The target is the flagellar biosynthesis repressor FlbT from Ferrovibrio.

Target sequence: MEGGAVTTPPDAVPLIITLKAGEKFILNRAVLSLSKSASIVIENKASFLREKHIMKPEDVDTGAKRIYYYCQLAYLWDEQYDEYYAKAKDACMEFVKAAPSTHALIGNIGAALAQKDYFKLLKLARRLIEVERRLIDVGKKPVSDSAERT

Starting binder sequence: MEFNKEEFLKVFKNSRGLTEEEYEEAIKDPEKAVELIFKLLDKGIFTKEELKLLIKFNKKIKKIQ

Folding the sequences together gives this model.
């Protein structure tokens, strides 16, 4: 795990982010875009997601994307953290049934989620999506849970 | 970073209610390992000590399984 953030200040602020004109991003719960490219400075703790890392509900068509999506919701909607934690946990337990070789990554996702270490969490969940894609390519496919809730 | 079973059991028995049976199942079966991890996590936010122990455990079961 490349986690230099573990040794940096826990807040990791101020955070300087360069955004292109028209690029969508989420700051806390607001969806925003800039009319011109600029760098913004986030001076205190906030939830932040760039367009390329925002998982849309209509794109959730695999088990790993479902795990990412619930982790994203837990990050963005702190008042509903317990609900999204439960959904992410269920998705993780279903995923490991279909892909037992991913158990260590799933365990690390669980730990990051429980610690609310969202930078690490979403990075790990993106890694799970990559692993899932490779498994599908070689003919070993995790069960898709896009319509299921357990 | 050497995994110590006795330390793991002592810490998580006291803080999270881990049983030795649950531990023994987890080292044999990836699904049980994930179930155990989430059971421990459900009891609240981990201390740094608990997190380090969980990471060591996760590495150990990866090698076994």
């Amino acid at each position: 795990m490349e986690g230099g953030a573990v040794t940096t200040p826990p807040d990791a602020v101020p955070l300087i982010i360069t955004l292109k004109a028209g690029e969508k991003f989420i700051l806390n719960r607001a969806v925003l875009s800039l009319s011109k490219s600029a760098s913004i400075v986030i001076e205190n703790k906030a939830s932040f997601l760039r367009e390329k890392h925002i998982m849309k509900p209509e794109d959730v068509d695999t088990g790993a994307k479902r795990i990412y999506y619930y982790c994203q919701l837990a990050y963005l909607w702190d008042e509903q953290y317990d609900e999204y934690y439960a959904k992410a946990k269920d998705a993780c337990m279903e995923f490991v049934k279909a892909a037992p070789s991913t158990h260590a990554l799933i365990g690390n996702i669980g730990a990051a989620l429980a610690q609310k270490d969202y930078f690490k969490l979403l990075k790990l969940a993106r890694r799970l999506i990559e692993v899932e894609r490779r498994l599908i390519d070689v003919g070993k496919k995790p069960v898709s849970d896009s319509a299921e809730r357990t | 970073m050497e995994f110590n079973k006795e330390e793991f059991l002592k810490v998580f028995k006291n803080s999270r209610g881990l049983t030795e049976e649950e531990y023994e199942e987890a080292i044999k079966d990836p699904e049980k390992a994930v179930e155990l991890i989430f059971k421990l996590l459900d009891k609240g936010i981990f201390t740094k000590e608990e997190l380090k122990l969980l990471i060591k455990f996760n590495k150990k079961i990866k090698k076994i399984q």

All structures and outcomes here are computed predictions, not measurements.

The first trial makes the substitution Asn4→Ser in a binder loop that has no lasting contact with the target. As a result, predicted affinity is neither gained nor lost. Serine finds no partner either, which probably explains the indifference. The starting design remains the running best.

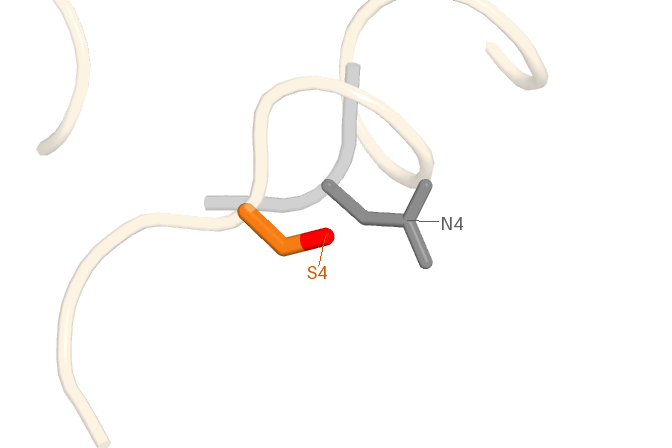
Asn4→Ser, with the old side chain gray and the new one orange; target residues, blue in close-ups, are too distant to appear here. Here and below, any dashes link polar atoms that lie close in one sampled model; the text counts only contacts that most of the models share.

Trial 2 combines Pro30→Asp, Glu31→Arg, Phe38→Lys and Phe46→Tyr. On the binder's third helix, Pro30 meets target Pro100 and His103, Glu31 meets target Val96 and Lys97, and Phe38 lies against target Lys89, Cys92 and Gly110. Loop residue Phe46 grazes target Gln115. There is reason to expect much weaker binding. No reliable bound arrangement emerges; replacing a packed aromatic ring with a charge is one possible cause.

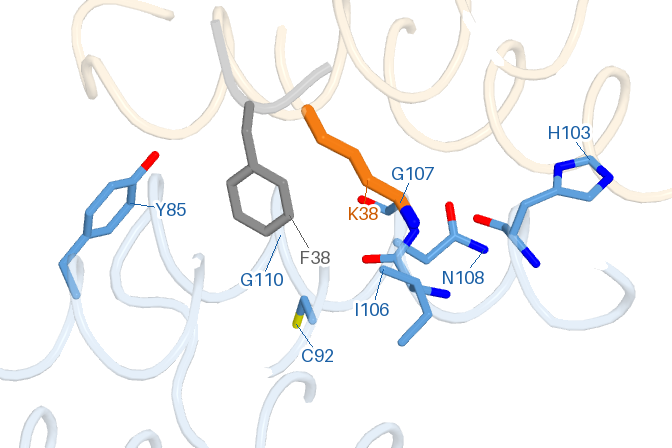
Phe38→Lys, overlaid on the earlier pose near target Tyr85, Cys92 and Gly110.

Trial 3 makes Pro30→Ile, Glu31→Tyr, Leu41→Tyr and Ile61→His. The first two positions face the target's Val96-to-His103 stretch, Leu41 covers target Gly110, Ala111 and Ala114, and Ile61, on the fourth helix, touches target His103. The prediction marks this set as strongly affinity-reducing. The binder cannot be placed with confidence, so contacts cannot identify a culprit.

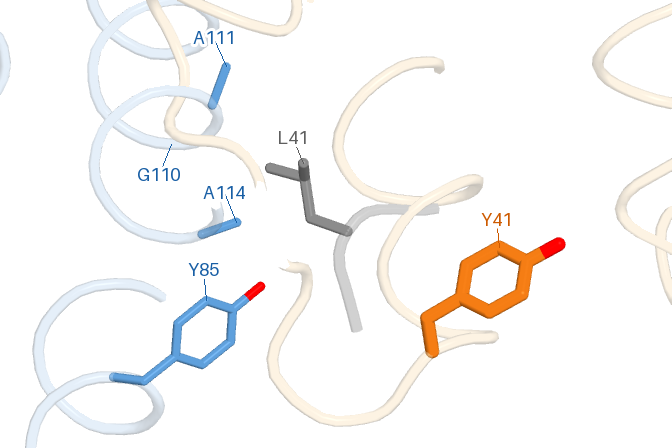
Leu41→Tyr, overlaid on the earlier pose beside target Tyr85, Gly110, Ala111 and Ala114.

Trial 4 brings Ile45→Lys, Lys60→Tyr and Lys62→Gln. Loop residue Ile45 brushes target Ala114 and Gln115; on the fourth helix, Lys60 has no steady partner and Lys62 rests on target Ala104. All told, the variant is predicted to bind more strongly, and it becomes the running best. Lys45 settles against target Gln115, Tyr60 stays unengaged, and Gln62 keeps the alanine contact. A long, polar-tipped lysine may suit the target's glutamine, though its share is not isolated.

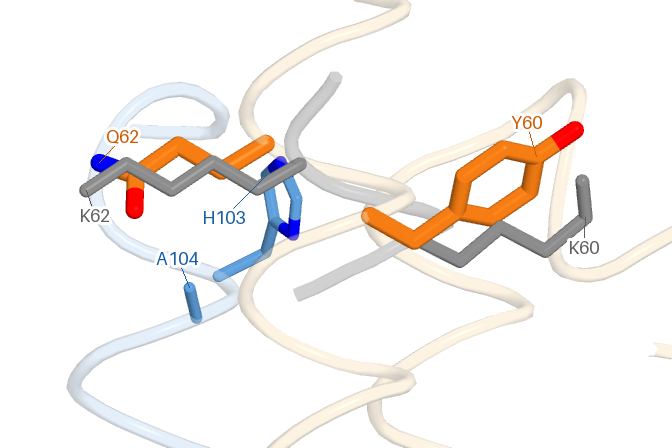
Lys62→Gln and Lys60→Tyr, with target His103 and Ala104.

Trial 5 tries Pro30→Gln, Glu31→Tyr, Val34→Arg and Leu51→Tyr. A helical turn beyond the first two, Val34 nestles among target Val96, His103 and Ile106, while Leu51 skims target Ala111. The prediction flags this variant as probably far looser than the running best. It has no dependable placement, perhaps because a long, charged arginine fits poorly into valine's largely nonpolar site.

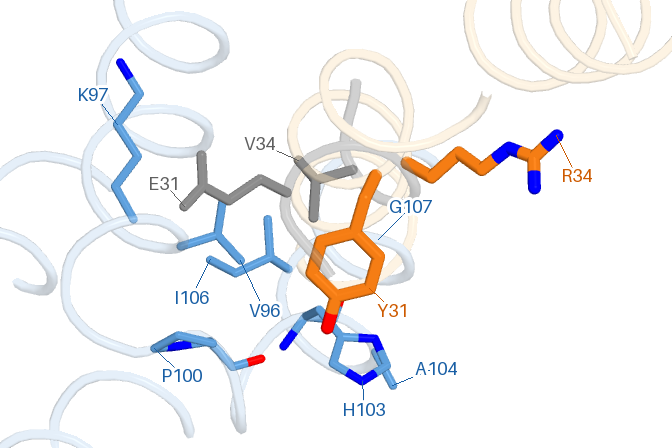
Val34→Arg and Glu31→Tyr, overlaid on the earlier pose near target Val96, Lys97, His103 and Ile106.

Trial 6 makes Glu31→Asp, Asp42→Asn, Phe46→Tyr and Leu51→Phe. Asp42 hydrogen-bonds to target Tyr85 and forms a salt bridge with target Lys89, while Phe46 now holds target Gln115 through packing and a backbone hydrogen bond. As a result of these substitutions, predicted affinity is lost. Asn42 disengages and Tyr46 retains only glancing contact. Together these losses may outweigh Asp31's new hydrogen bond to the backbone of target Lys97 and Phe51's packing against target Ala111 and Gln115.

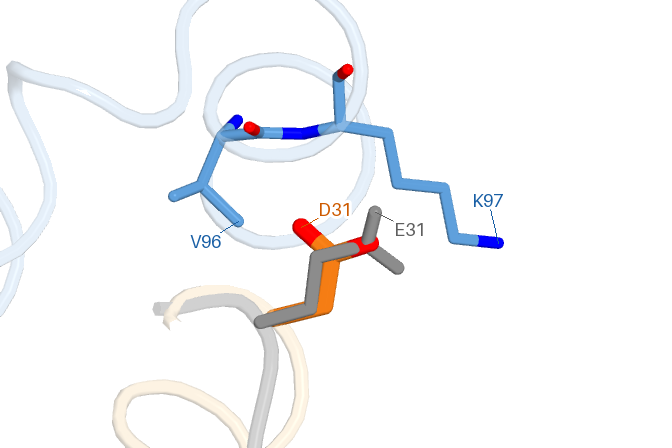
Glu31→Asp, with target Val96 and Lys97.

Trial 7 combines Glu31→Asp, Phe38→Tyr, Leu41→Tyr and Ile61→Asn. Phe38 and Leu41 both touch target Gly110, while Glu31 and Ile61 reach target Lys97 and His103, respectively. There is reason to expect far weaker binding. No convincing complex forms in the prediction. Two tyrosines may crowd the target helix, although the other substitutions could contribute.

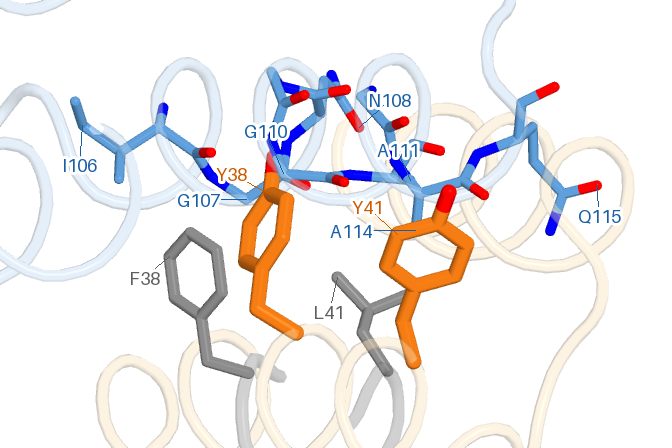
Phe38→Tyr and Leu41→Tyr, overlaid on the earlier pose near target Gly107, Gly110, Ala111 and Ala114.

Trial 8 makes only Pro30→His, opposite target Pro100 and His103. Its computed annotation is strongly affinity-reducing. Histidine keeps both neighbours, but binder Asn58 stops packing against target Ala104 and binder Ile61 loses target His103. The larger ring plausibly props the fourth helix away from the surface.

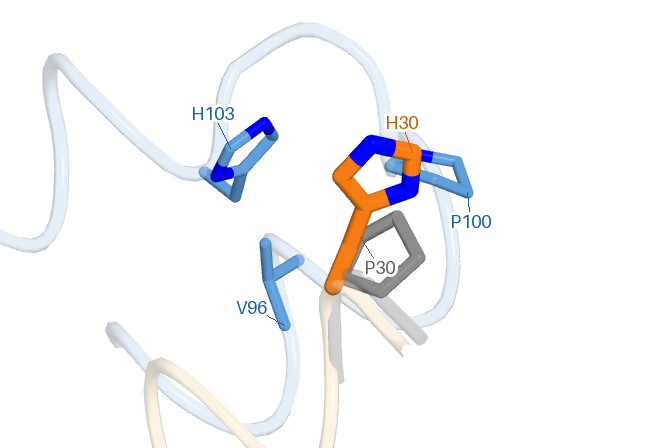
Pro30→His, with target Val96, Pro100 and His103.

Trial 9 brings Phe38→Pro and Leu41→Ile, both over target Gly110, with Gln65→Glu, where the binder's tail grazes target His103. All told, the variant is expected to bind much more weakly. Its placement is uncertain. Proline is a reasonable suspect, since it removes the aromatic ring and interrupts helical hydrogen bonding.

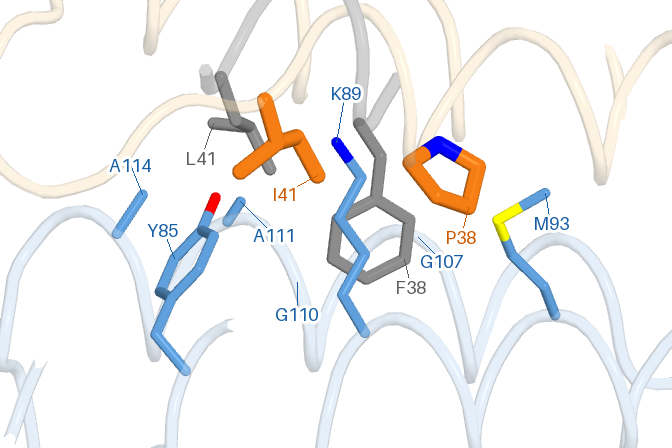
Leu41→Ile and Phe38→Pro, with target Tyr85, Lys89, Gly110 and Ala114.

Trial 10 makes Ile61→Val, shortening a side chain that leans on target His103. It is flagged as probably indistinguishable from the running best in predicted affinity, and is not kept. Valine only just reaches the histidine, suggesting that the extra carbon contributes little.

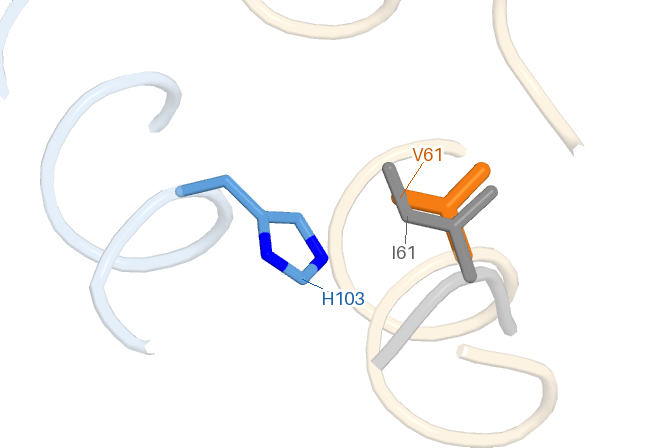
Ile61→Val, with target His103.

Trial 11 makes Asn58→Arg on the fourth helix, where asparagine touches target Ala104 and hydrogen-bonds to target Asn108. As a result, a great deal of predicted affinity is lost. The binder has no reliable placement, which suggests that this site suits a short amide and cannot accommodate a long cation.

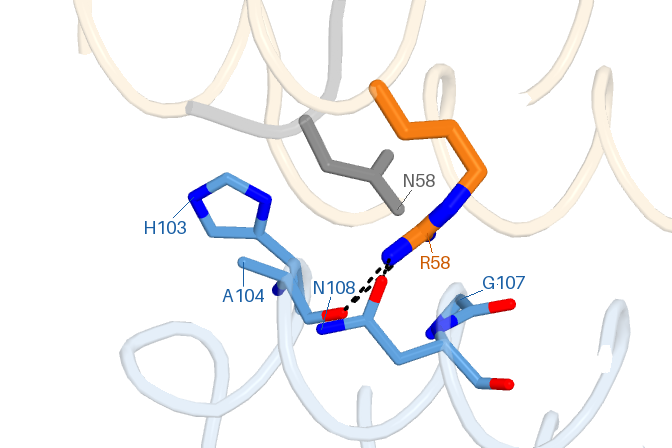
Asn58→Arg, with target His103, Ala104, Gly107 and Asn108.

Trial 12 combines Leu41→His, Ile55→Trp and Gln62→Trp. Leu41 covers target Gly110, Ala111 and Ala114, Ile55 has no steady partner, and Gln62 meets target Ala104. There is reason to expect much weaker binding. Trp55 reaches target Asn108, Ala111, Ala112 and Lys120, and Trp62 keeps the alanine contact, but His41 shifts to target Tyr85 and Ala114 while binder Asp42 loses both polar links. The added bulk may distort the fit, so more contacts need not mean a better interface.

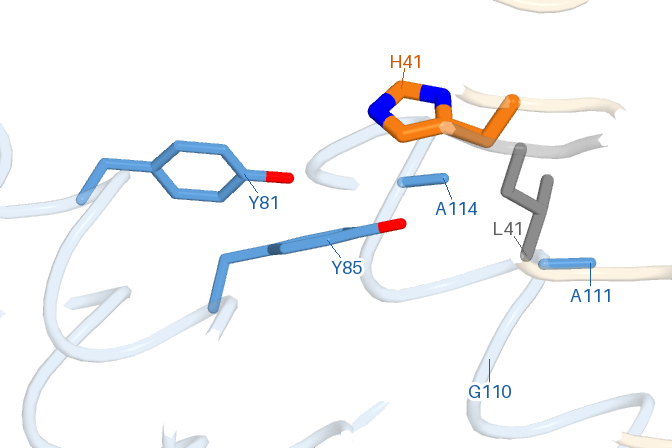
Leu41→His, with target Tyr81, Tyr85, Gly110, Ala111 and Ala114.

Trial 13 makes Gln62→Asn, beside target Ala104. Its computed annotation is affinity-neutral, and glutamine stays. The shorter amide keeps the same contact, so that extra length appears unimportant.

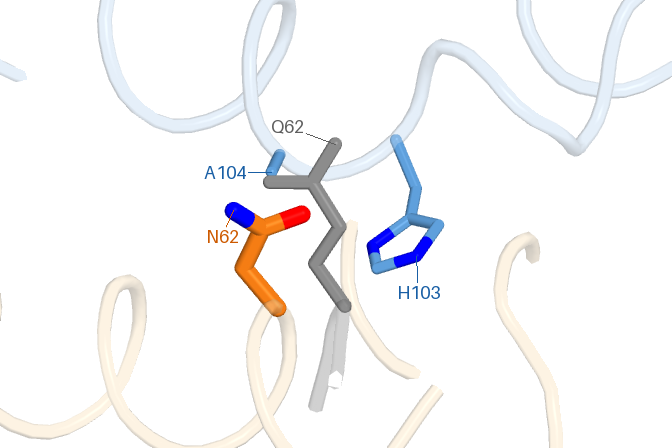
Gln62→Asn, with target His103 and Ala104.

Trial 14 makes Leu41→Gly, removing the side chain over target Gly110, Ala111 and Ala114. All told, the variant is predicted to bind more strongly, and it becomes the running best. Gly41 merely brushes target Tyr85 and Ala114, but binder Val34 gains target Met93, binder Ile37 gains target Ala111, and the backbone of binder Phe38 hydrogen-bonds to target Tyr85. Leucine may act as a spacer whose removal lets the helix settle closer.

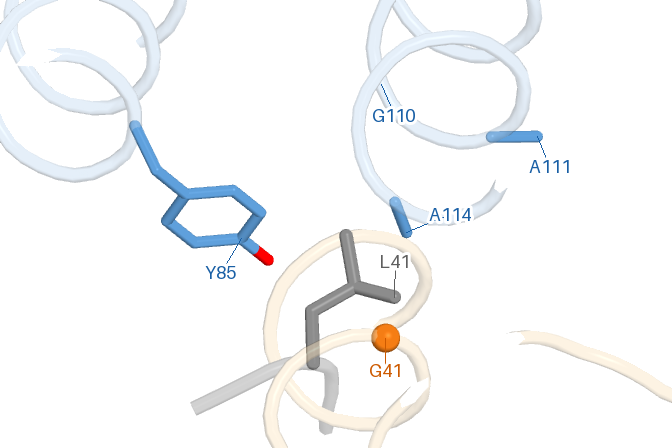
Leu41→Gly, with target Tyr85, Gly110, Ala111 and Ala114.

Trial 15 brings Ile37→Gly, Asp42→Gly, Phe46→Asn and Gln62→Arg. On the target, the isoleucine touches Gly107 and Ala111, the aspartate Tyr85 and Lys89, the phenylalanine Ala111, Ala114 and Gln115, and the glutamine Ala104. The prediction flags the set as probably far looser than the running best. Arg62 keeps its partner, but Gly37 and Asn46 disengage, Gly42 scarcely reaches target Tyr85, and binder Lys45 loses target Gln115 and Lys116. This trimming probably removes useful packing.

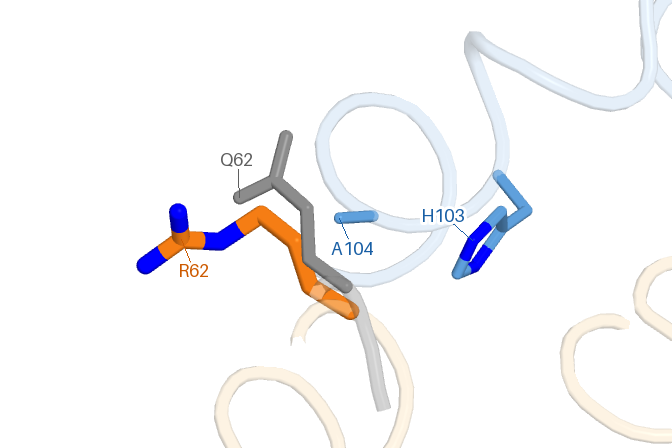
Gln62→Arg, with target His103 and Ala104.

Trial 16 makes Glu35→Pro, Phe38→Tyr, Leu51→Ile and Asn58→Ser. Glu35 lies against target Met93, Phe38 against target Tyr85, Lys89, Cys92 and Gly110, and Leu51 against target Gln115, while Asn58 hydrogen-bonds to target Asn108. As a result of these substitutions, predicted affinity falls sharply. No trustworthy arrangement remains to inspect; a mid-helix proline, a crowded hydroxyl or the lost amide could each contribute.

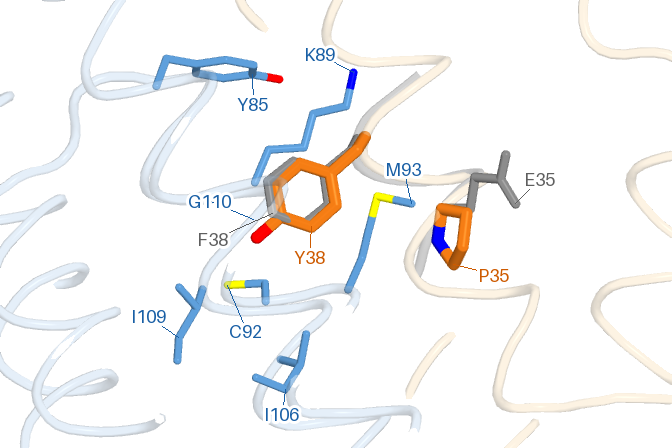
Phe38→Tyr and Glu35→Pro, with target Tyr85, Lys89, Cys92, Met93 and Gly110.

Trial 17 combines Glu35→Lys, Asp42→Ser, Leu54→Ile and Ile61→Val. On the target, the glutamate touches Met93, the aspartate bonds to Tyr85 and Lys89, the leucine grazes Ala111, and the isoleucine meets His103. There is reason to expect stronger binding, and the variant becomes the running best. Ser42 rests against target Tyr85 and hydrogen-bonds to it through its own backbone, while the other substituted positions keep their partners. Elsewhere, binder Glu31 gains target Met93 and binder Phe46 adds packing against target Gln115, though binder Pro30 and Ile37 lose some contact. The salt bridge is evidently dispensable here, and a subtle reseating may explain the gain, but no single substitution can be credited.

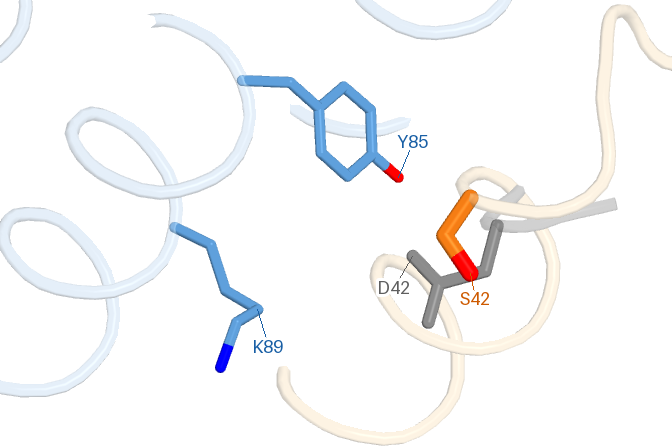
Asp42→Ser, with target Tyr85 and Lys89.

This design is the overall best, predicted to bind far more strongly than the start. It carries Glu35→Lys, Leu41→Gly, Asp42→Ser, Ile45→Lys, Leu54→Ile, Lys60→Tyr, Ile61→Val and Lys62→Gln.

Final binder sequence: MEFNKEEFLKVFKNSRGLTEEEYEEAIKDPEKAVKLIFKLGSKGKFTKEELKLIIKFNKYVQKIQ

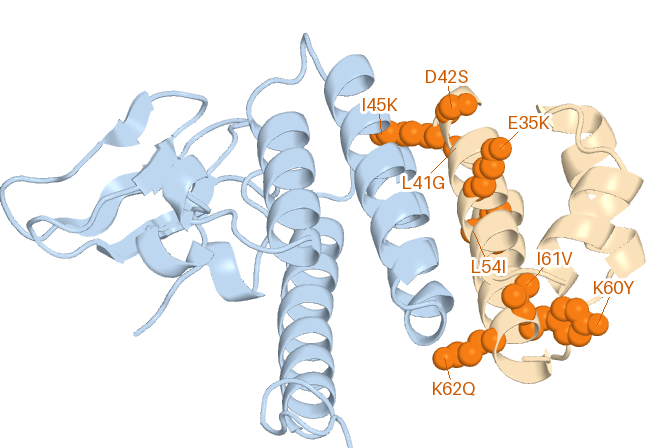
The final complex, with the target pale blue, the binder pale orange and side chains that differ from the start as orange spheres.

The predictions favor a binder whose third helix lies close to the target, with nonpolar Val34, Ile37 and Phe38 covering the surface around target Cys92, Val96, Ile106, Gly107 and Gly110. Single substitutions give the firmest guidance for the binder: compact proline over histidine at 30, glycine over leucine at 41, and hydrogen-bonding asparagine over arginine at 58. Combined substitutions support, less directly, a small Ser42 beside target Tyr85 and a loop with long Lys45 and aromatic Phe46 against target Gln115. Binder position 61 accepts isoleucine or valine, and 62 accepts either amide.

The predictions disfavor bulk at binder positions 30, 41 and 58. With less certainty, they also disfavor charge at 34, replacing Phe38, prolines in the middle of the third helix, and stripping the nonpolar side chains from 37 and 46.